Student: What surface does the binder cover on the target, Staphylococcus protein VraC?

Tutor: A patch of helices and neighboring strands, with charged, polar and hydrophobic side chains.

Student: Here is the target: MQHYLLDSNQRLNVSFSKDSVAAYYQCFNQPYRKEVPPLMCASLWPKFDLFKKYANSELILTKSAINQTQKIEVDTIYVGHLEDIECRQTRNITRYTMALTLTKNDQHVITVTQTFIKAMK

And the starting nanobody, numbered sequentially along its chain: EVQLVESGGGQVETGGSLRLSCQASGSVSSIQFTAWFRQRPGKEREFVATIASANGATTYGSSVKGRFTISRDNAKSTVYLQMNSLKPEDTAVYYCYAFLTFGESWGQGTQVTVSS

Computed backbone of the complex, before any changes:
């Protein structure tokens, strides 16, 4: 009997605060906009139980892919879903790929797919 | 996860200086940028300054440019805010913020009071 299943079907209400989005724009020397930059979706991953398997690891992001069909707005509630996509070992390196999808009113808004490795200590 | 602890707040007279510190612990290599925000009495929280981890690039809010300097000491995992020529309008709770590869973190804040 296995009781340590990671919840790959977890759906969460998520949103992006004005302060976090403003800081992101300022760091990249861009004028503030109410539209959330797609790569900020990575900030949501620790909210999901599935991400907890990496909780004691330092992660190095190696690739990001974005499929966006609608704008993401500040202070707006979306439904988020994080999924495992792939775990691939090439030579001595293991690469992990996960995807976060946001929807609103059951309509696709964005999928951000990210590949990473665990940092050496 | 990253934890942020601010220190260095206090009371100072107009024209004085203070240096705030934000020490990070945990997965500090995941920090993409660090920022300072402040919340003045009766106001919404506002942006003060940022420093990017990769290249050390900095930006400043218009009300503090030329008076405040953000800097870092990577060996101590600490970001600083040097505040010079302080005005009563700078009285606020100052918050440290870090944007991570995955996630974000806020400090608990430190009070700065600038007296006339």
């Amino acid at each position: 009997m296995q009781h340590y299943l990671l919840d790959s079907n977890q759906r969460l209400n998520v949103s992006f605060s004005k302060d976090s989005v403003a800081a992101y724009y300022q760091c990249f020397n861009q004028p503030y906009r109410k539209e959330v930059p797609p790569l900020m979706c990575a900030s949501l991953w620790p909210k999901f139980d599935l991400f907890k398997k990496y909780a004691n690891s330092e992660l190095i992001l190696t690739k990001s892919a974005i499929n966006q069909t609608q704008k993401i707005e500040v202070d707006t509630i979306y439904v988020g879903h994080l999924e495992d996509i792939e775990c691939r070992q090439t030579r001595n390196i293991t690469r992990y790929t996960m995807a976060l999808t946001l929807t609103k009113n059951d309509q696709h808004v964005i999928t951000v797919t990210q590949t990473f490795i665990k940092a050496m200590k | 996860e990253v934890q942020l602890v601010e220190s260095g707040g206090g009371q100072v007279e107009t024209g004085g200086s203070l240096r705030l510190s934000c020490q990070a612990s945990g997965s500090v290599s995941s920090i993409q940028f660090t920022a300072w925000f402040r919340q003045r009495p009766g106001k919404e929280r506002e942006f003060v300054a940022t420093i990017a981890s990769a290249n050390g690039a900095t930006t400043y809010g218009s009300s503090v440019k030329g008076r405040f300097t953000i800097s870092r000491d990577n060996a101590k995992s600490t970001v600083y805010l040097q505040m010079n020529s302080l005005k009563p309008e700078d009285t606020a709770v100052y918050y440290c913020y870090a944007f991570l590869t995955f996630g974000e973190s806020w400090g608990q804040g430190t009070q700065v009071t600038v007296s006339s």

Tutor: All the structures, and every rise, fall or tie in binding, are computed rather than measured. Each variant is built on the best design so far and compared with it.

Student: What does Ser30Gly do in the binder's CDR1 loop?

Tutor: Computed binding stays about level, so Ser30 remains. Neither residue makes steady contact with the target.

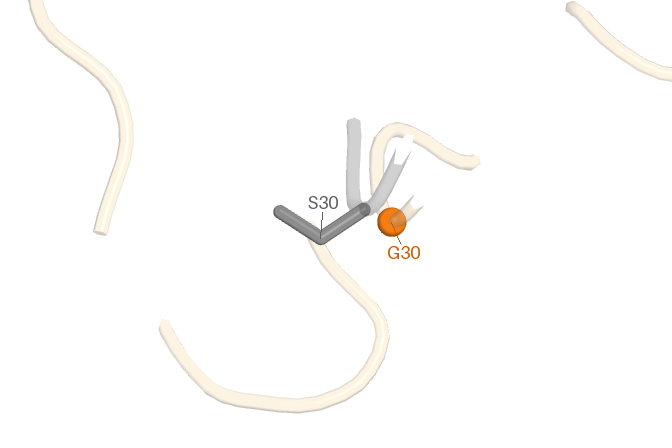
Ser30Gly has no target residue near enough to draw; close-ups show old side chains gray, new ones orange and target residues blue. These views use one predicted model apiece and draw its polar contacts as dashes; some don't hold up in repeat predictions, and the text doesn't count them.

Student: And Ala52Gln in CDR2 with Phe99Leu in CDR3?

Tutor: Computed binding goes up, and both swaps carry forward. Ala52 only grazes target Cys27, whereas the longer, polar Gln52 rests against it and hydrogen-bonds to its backbone. Leu99 keeps phenylalanine's contact with target Tyr24 but loses Met40. The new bond may help, though neither swap is tested alone.

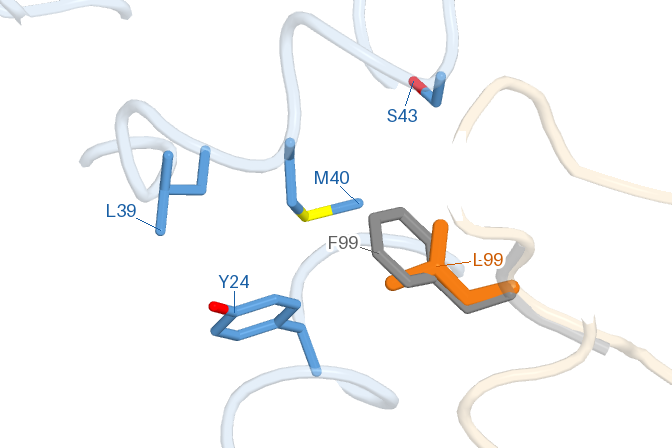
Phe99Leu with target Tyr24, Leu39, Met40 and Ser43.

Student: What about Phe102Tyr in CDR3?

Tutor: Computed binding goes down. Phe102 nestles among target Ala42, Trp45, Pro46, Phe51, Leu59 and Phe116. Tyrosine keeps most of these and hydrogen-bonds to target Gln114, but loses Phe116. A hydroxyl may suit this hydrophobic pocket poorly, even with a partner.

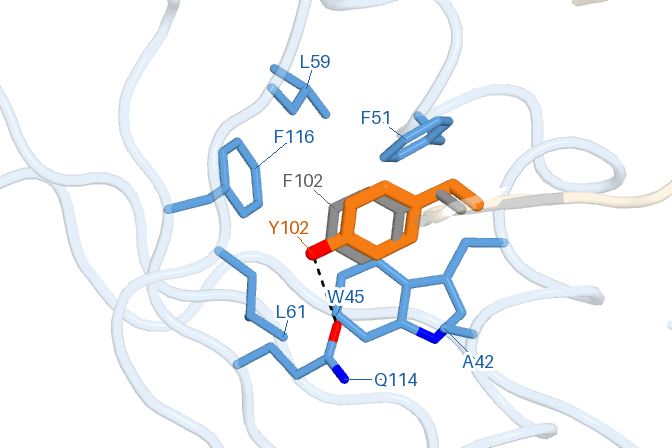
Phe102Tyr with target Trp45, Phe51, Gln114 and Phe116.

Student: Suppose we combine Ser29Arg in CDR1 with Gln52Ile?

Tutor: Computed binding goes down sharply. Arginine replaces serine's hydrogen bond to target Glu58 with a salt bridge. Isoleucine still touches target Cys27, but its side chain cannot hydrogen-bond to the backbone. Either swap could be responsible.

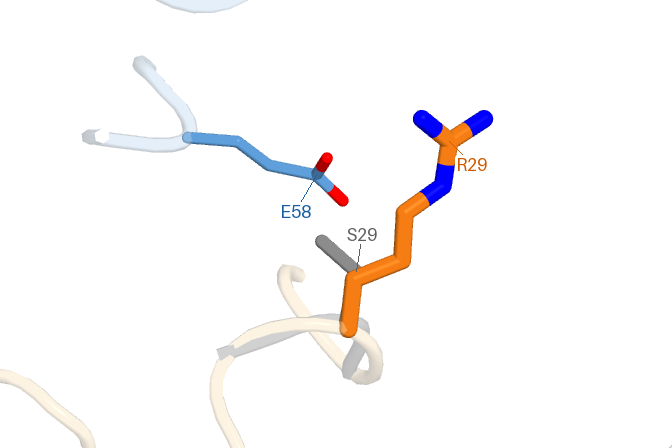
Ser29Arg with target Glu58.

Student: How do Thr101Leu and Gly103Tyr fare in CDR3?

Tutor: They send computed binding down. Leu101 leans on target Leu61, which threonine only brushes. Tyr103 meets target Pro46, but glycine's backbone-to-backbone hydrogen bond with target Ala42 disappears. The binder shifts, and its Phe33 leaves target Ala23 and Tyr24. Perhaps the added bulk prevents a close approach.

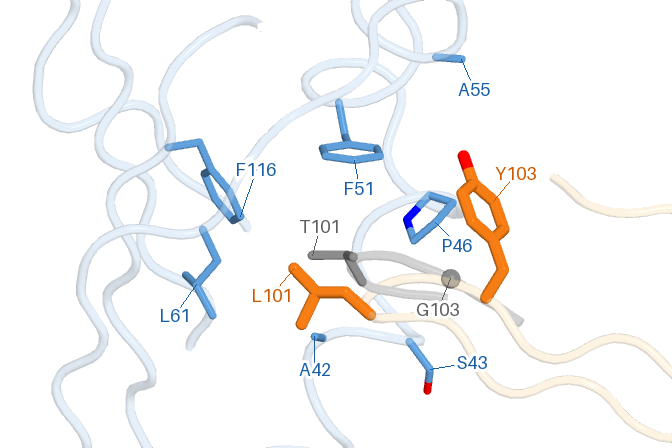
Thr101Leu and Gly103Tyr with target Ala42, Pro46 and Leu61.

Student: And Ala35Arg in CDR1 with Gly103Asn?

Tutor: Computed binding goes far down. Ala35 lightly touches target Ala23, and Gly103 bonds to target Ala42, but the variant has no reliable placement, so its contacts are unknown. Both swaps enlarge small residues, which could crowd the interface.

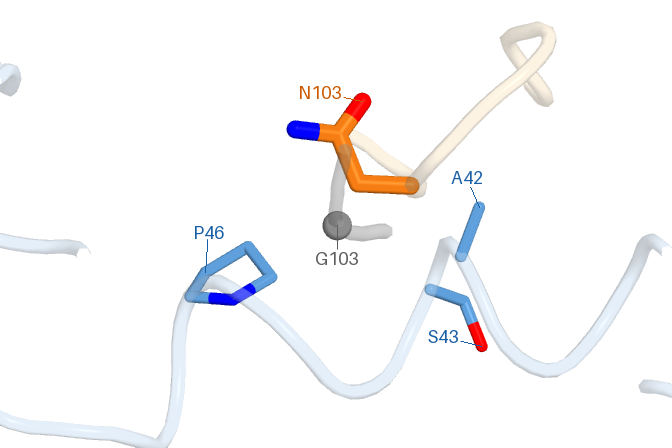
Gly103Asn with target Ala42, Ser43 and Pro46.

Student: What if Gln52Ile comes with Ser29Tyr?

Tutor: Computed binding goes down. Tyr29 trades serine's bond with target Glu58 for contacts with Phe51 and Leu59 and a hydrogen bond to Tyr54's backbone. Ile52 again loses the bond to target Cys27. That loss is common to both isoleucine variants, making it a suspect, though it is never isolated.

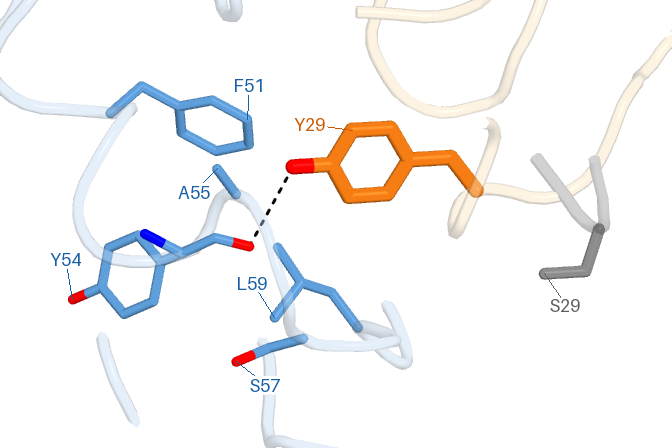
Ser29Tyr with target Phe51, Tyr54 and Leu59, the old binder laid onto the new pose.

Student: What does Gly103Glu do alone?

Tutor: It drives computed binding steeply down, leaving no trustworthy pose. With the tyrosine and asparagine variants, this suggests that the backbone bond to target Ala42 depends on glycine's small size or flexibility.

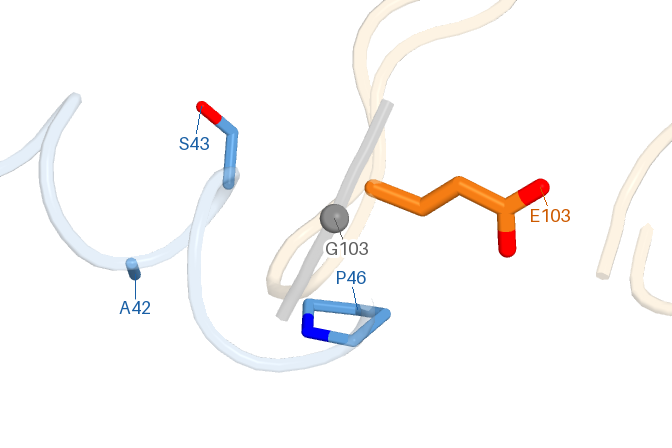
Gly103Glu with target Ala42, Ser43 and Pro46.

Student: How about Thr59Tyr in CDR2?

Tutor: Down goes computed binding. Threonine hydrogen-bonds to the backbone of target Gln26, while tyrosine lies against Cys27 and Asn29 instead. The ring's contacts apparently do not repay the lost bond.

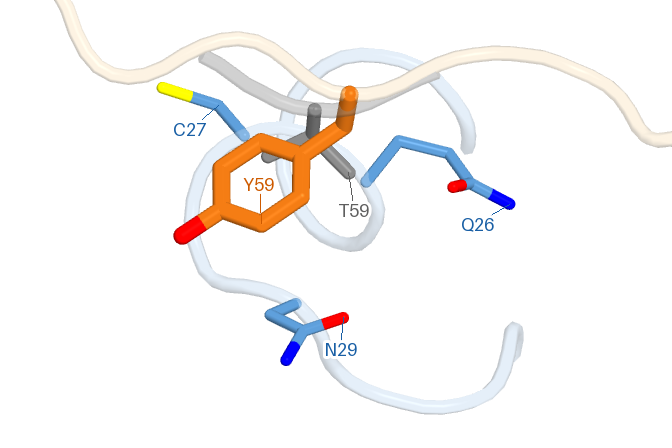
Thr59Tyr with target Gln26, Cys27 and Asn29.

Student: And Phe102Pro?

Tutor: Computed binding goes down. Proline retains target Ala42, Trp45, Phe51 and Phe116 but loses Pro46 and Leu59, and binder Ser29 releases target Glu58. The smaller ring probably fills the pocket less completely.

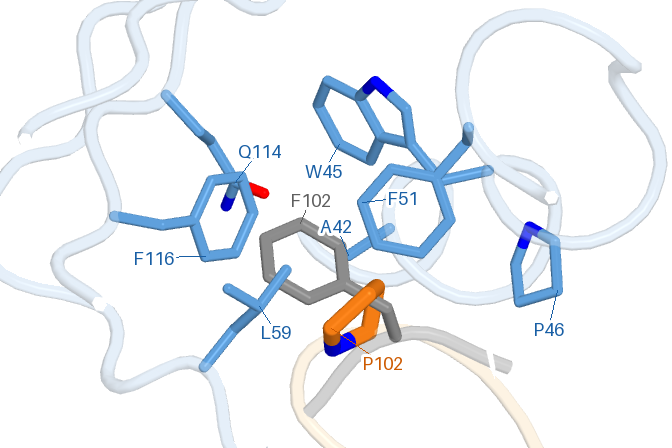
Phe102Pro with target Trp45, Pro46, Phe51 and Leu59.

Student: What about Phe102Val?

Tutor: Computed binding goes down a long way, with no dependable pose. Valine is hydrophobic but presumably too short to replace phenylalanine's ring. The contacts don't explain why it fares worse than proline.

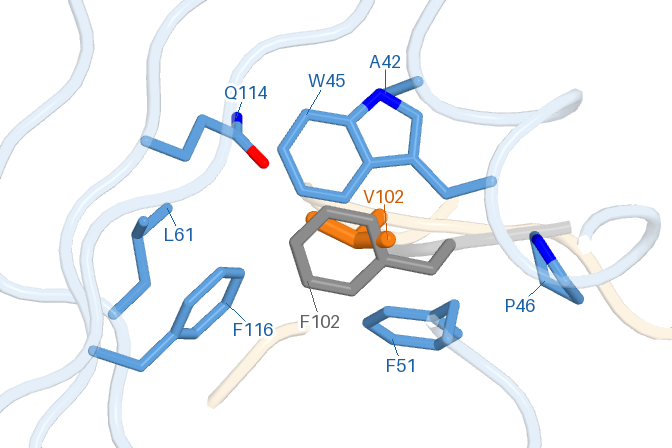
Phe102Val with target Trp45, Phe51 and Phe116.

Student: What happens with Val28Asn in CDR1?

Tutor: Computed binding goes up, making this the best design so far. Valine has no steady partner. Asparagine hydrogen-bonds to the backbone of target Tyr54, and its own backbone bonds to that of target Leu59. Binder Trp106 also gains a bond to target Ser20. These gains seem to outweigh binder Ser29 losing its bond to target Glu58.

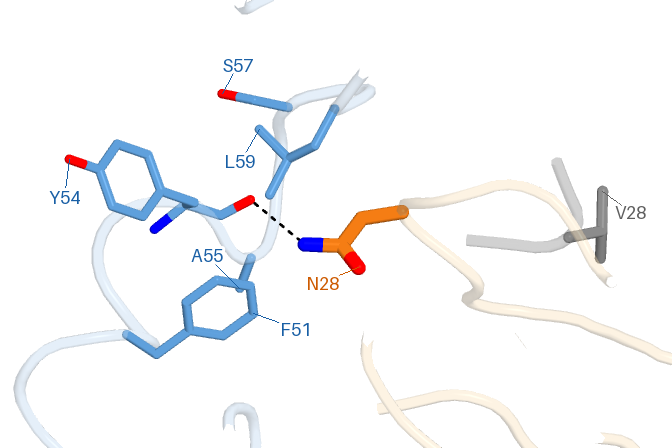
Val28Asn with target Tyr54 and Leu59, the old binder laid onto the new pose.

Student: And Ser29Trp with Tyr97Leu in CDR3?

Tutor: The pair takes computed binding far down, and the binder cannot be placed with confidence. Beforehand, Ser29 just skims target Leu59, while Tyr97 rests on target Ser20 and Ala23. Tryptophan might crowd the loop, or leucine might cover the helix poorly.

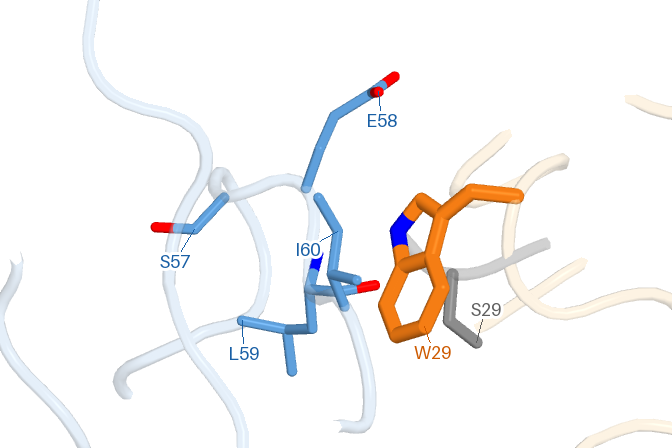
Ser29Trp with target Glu58 and Leu59, the variant laid onto the earlier design's pose.

Student: What about Phe33Tyr in CDR1 with Tyr97Ile?

Tutor: Computed binding goes down heavily, and the pose is uncertain. Phe33 sits against target Ala23, Tyr24, Cys27 and Phe28, a largely hydrophobic spot where a hydroxyl may be unwelcome. Isoleucine removes the ring beside target Ser20 and Ala23. Both variants lacking Tyr97 fare badly, but each carries another swap.

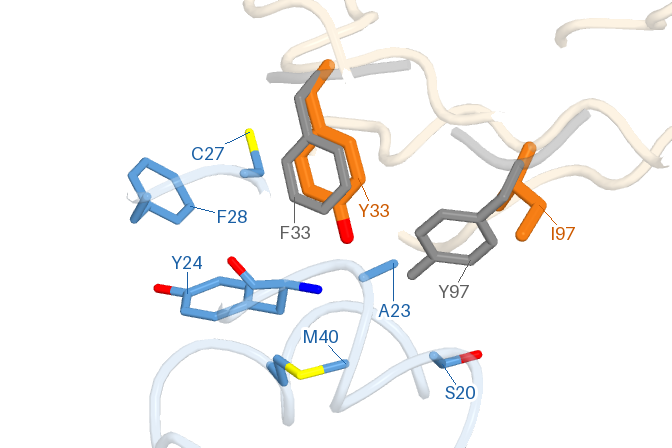
Phe33Tyr and Tyr97Ile with target Ser20, Ala23, Tyr24 and Cys27.

Student: How does Phe102Asn do?

Tutor: Computed binding goes down sharply. Asparagine keeps target Trp45, Phe51 and Phe116 and hydrogen-bonds to Gln114, but loses Leu59. The binder shifts, and its Asn28 loses the bonds to target Tyr54 and Leu59. As with tyrosine, bonding to Gln114 seems a poor exchange for phenylalanine's fit.

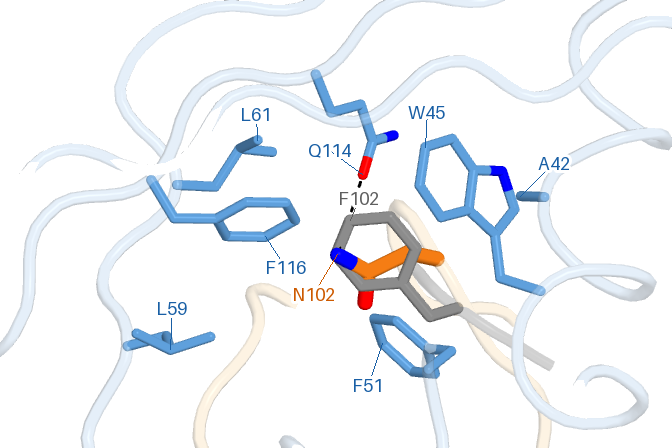
Phe102Asn with target Trp45, Phe51, Leu59 and Gln114.

Student: And Ala54Ser in CDR2?

Tutor: Computed binding is essentially unchanged, so alanine stays. Neither side chain finds a lasting partner on the target.

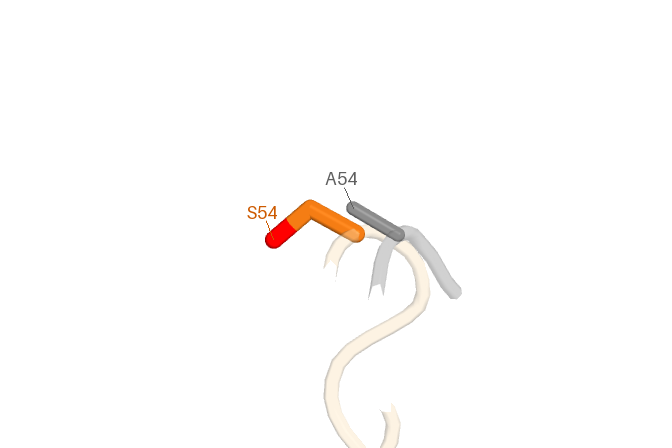
Ala54Ser, with no target residue near enough to draw.

Student: What does Thr50Gly do in CDR2?

Tutor: Computed binding goes up, and the swap is kept. Threonine touches target Cys27, while glycine makes no steady contact. Binder Leu99 now reaches target Cys27, and binder Trp106 reaches target Ala23. Binder Phe33 gains target Gln26 but gives up Ala23, Tyr24 and Phe28. Removing a side chain may let its neighbors settle better against the helix.

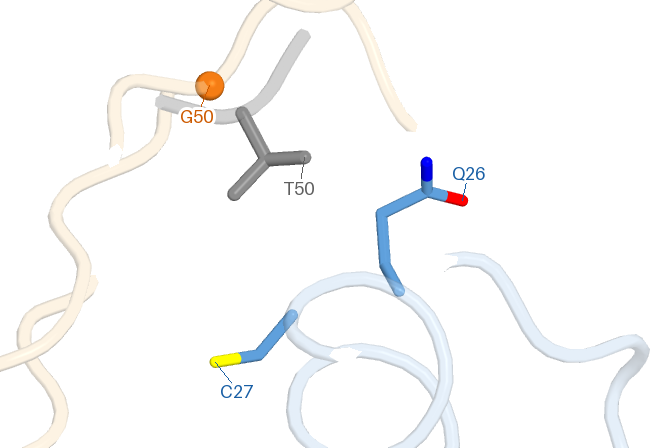
Thr50Gly with target Gln26 and Cys27.

Student: Which design is best overall?

Tutor: The one carrying Val28Asn, Thr50Gly, Ala52Gln and Phe99Leu. Its computed binding is far above the start's, and its interface is predicted with confidence.

Its sequence is: EVQLVESGGGQVETGGSLRLSCQASGSNSSIQFTAWFRQRPGKEREFVAGIQSANGATTYGSSVKGRFTISRDNAKSTVYLQMNSLKPEDTAVYYCYALLTFGESWGQGTQVTVSS

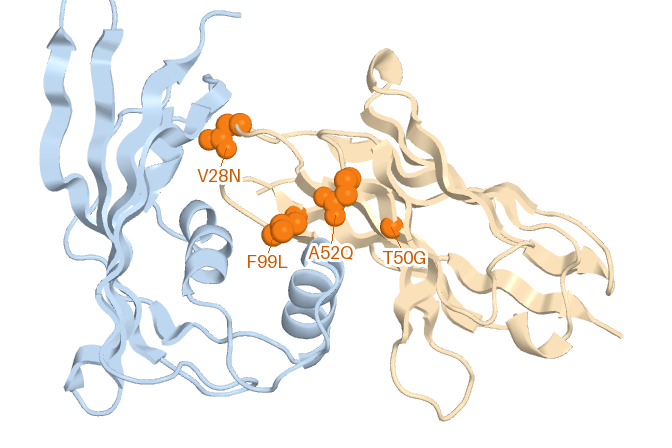
The final complex, target pale blue and binder pale orange, with side chains that differ from the start as orange spheres.

Student: So what does this target want from a binder?

Tutor: The predictions favor phenylalanine at binder position 102, filling the pocket around target Trp45, Phe51, Leu59 and Phe116, and glycine at 103, bonding to target Ala42. They favor polar side chains that reach the target's backbone: Asn28 to target Tyr54 and, less certainly, Gln52 to target Cys27. Position 50 does better as glycine, and 59 as threonine than as tyrosine.

Binder Phe33, Tyr97 and Leu99 cover the helix from target Ala23 to Cys27, though none is tested alone. The framework's Glu44 and Arg45, never varied, form salt bridges with target Lys18 and Asp19 respectively.

The predictions argue against smaller or more polar residues at binder position 102 and added bulk at 103. More tentatively, since those swaps come in pairs, they discourage large side chains at 29 or 35 and losing the ring at 97.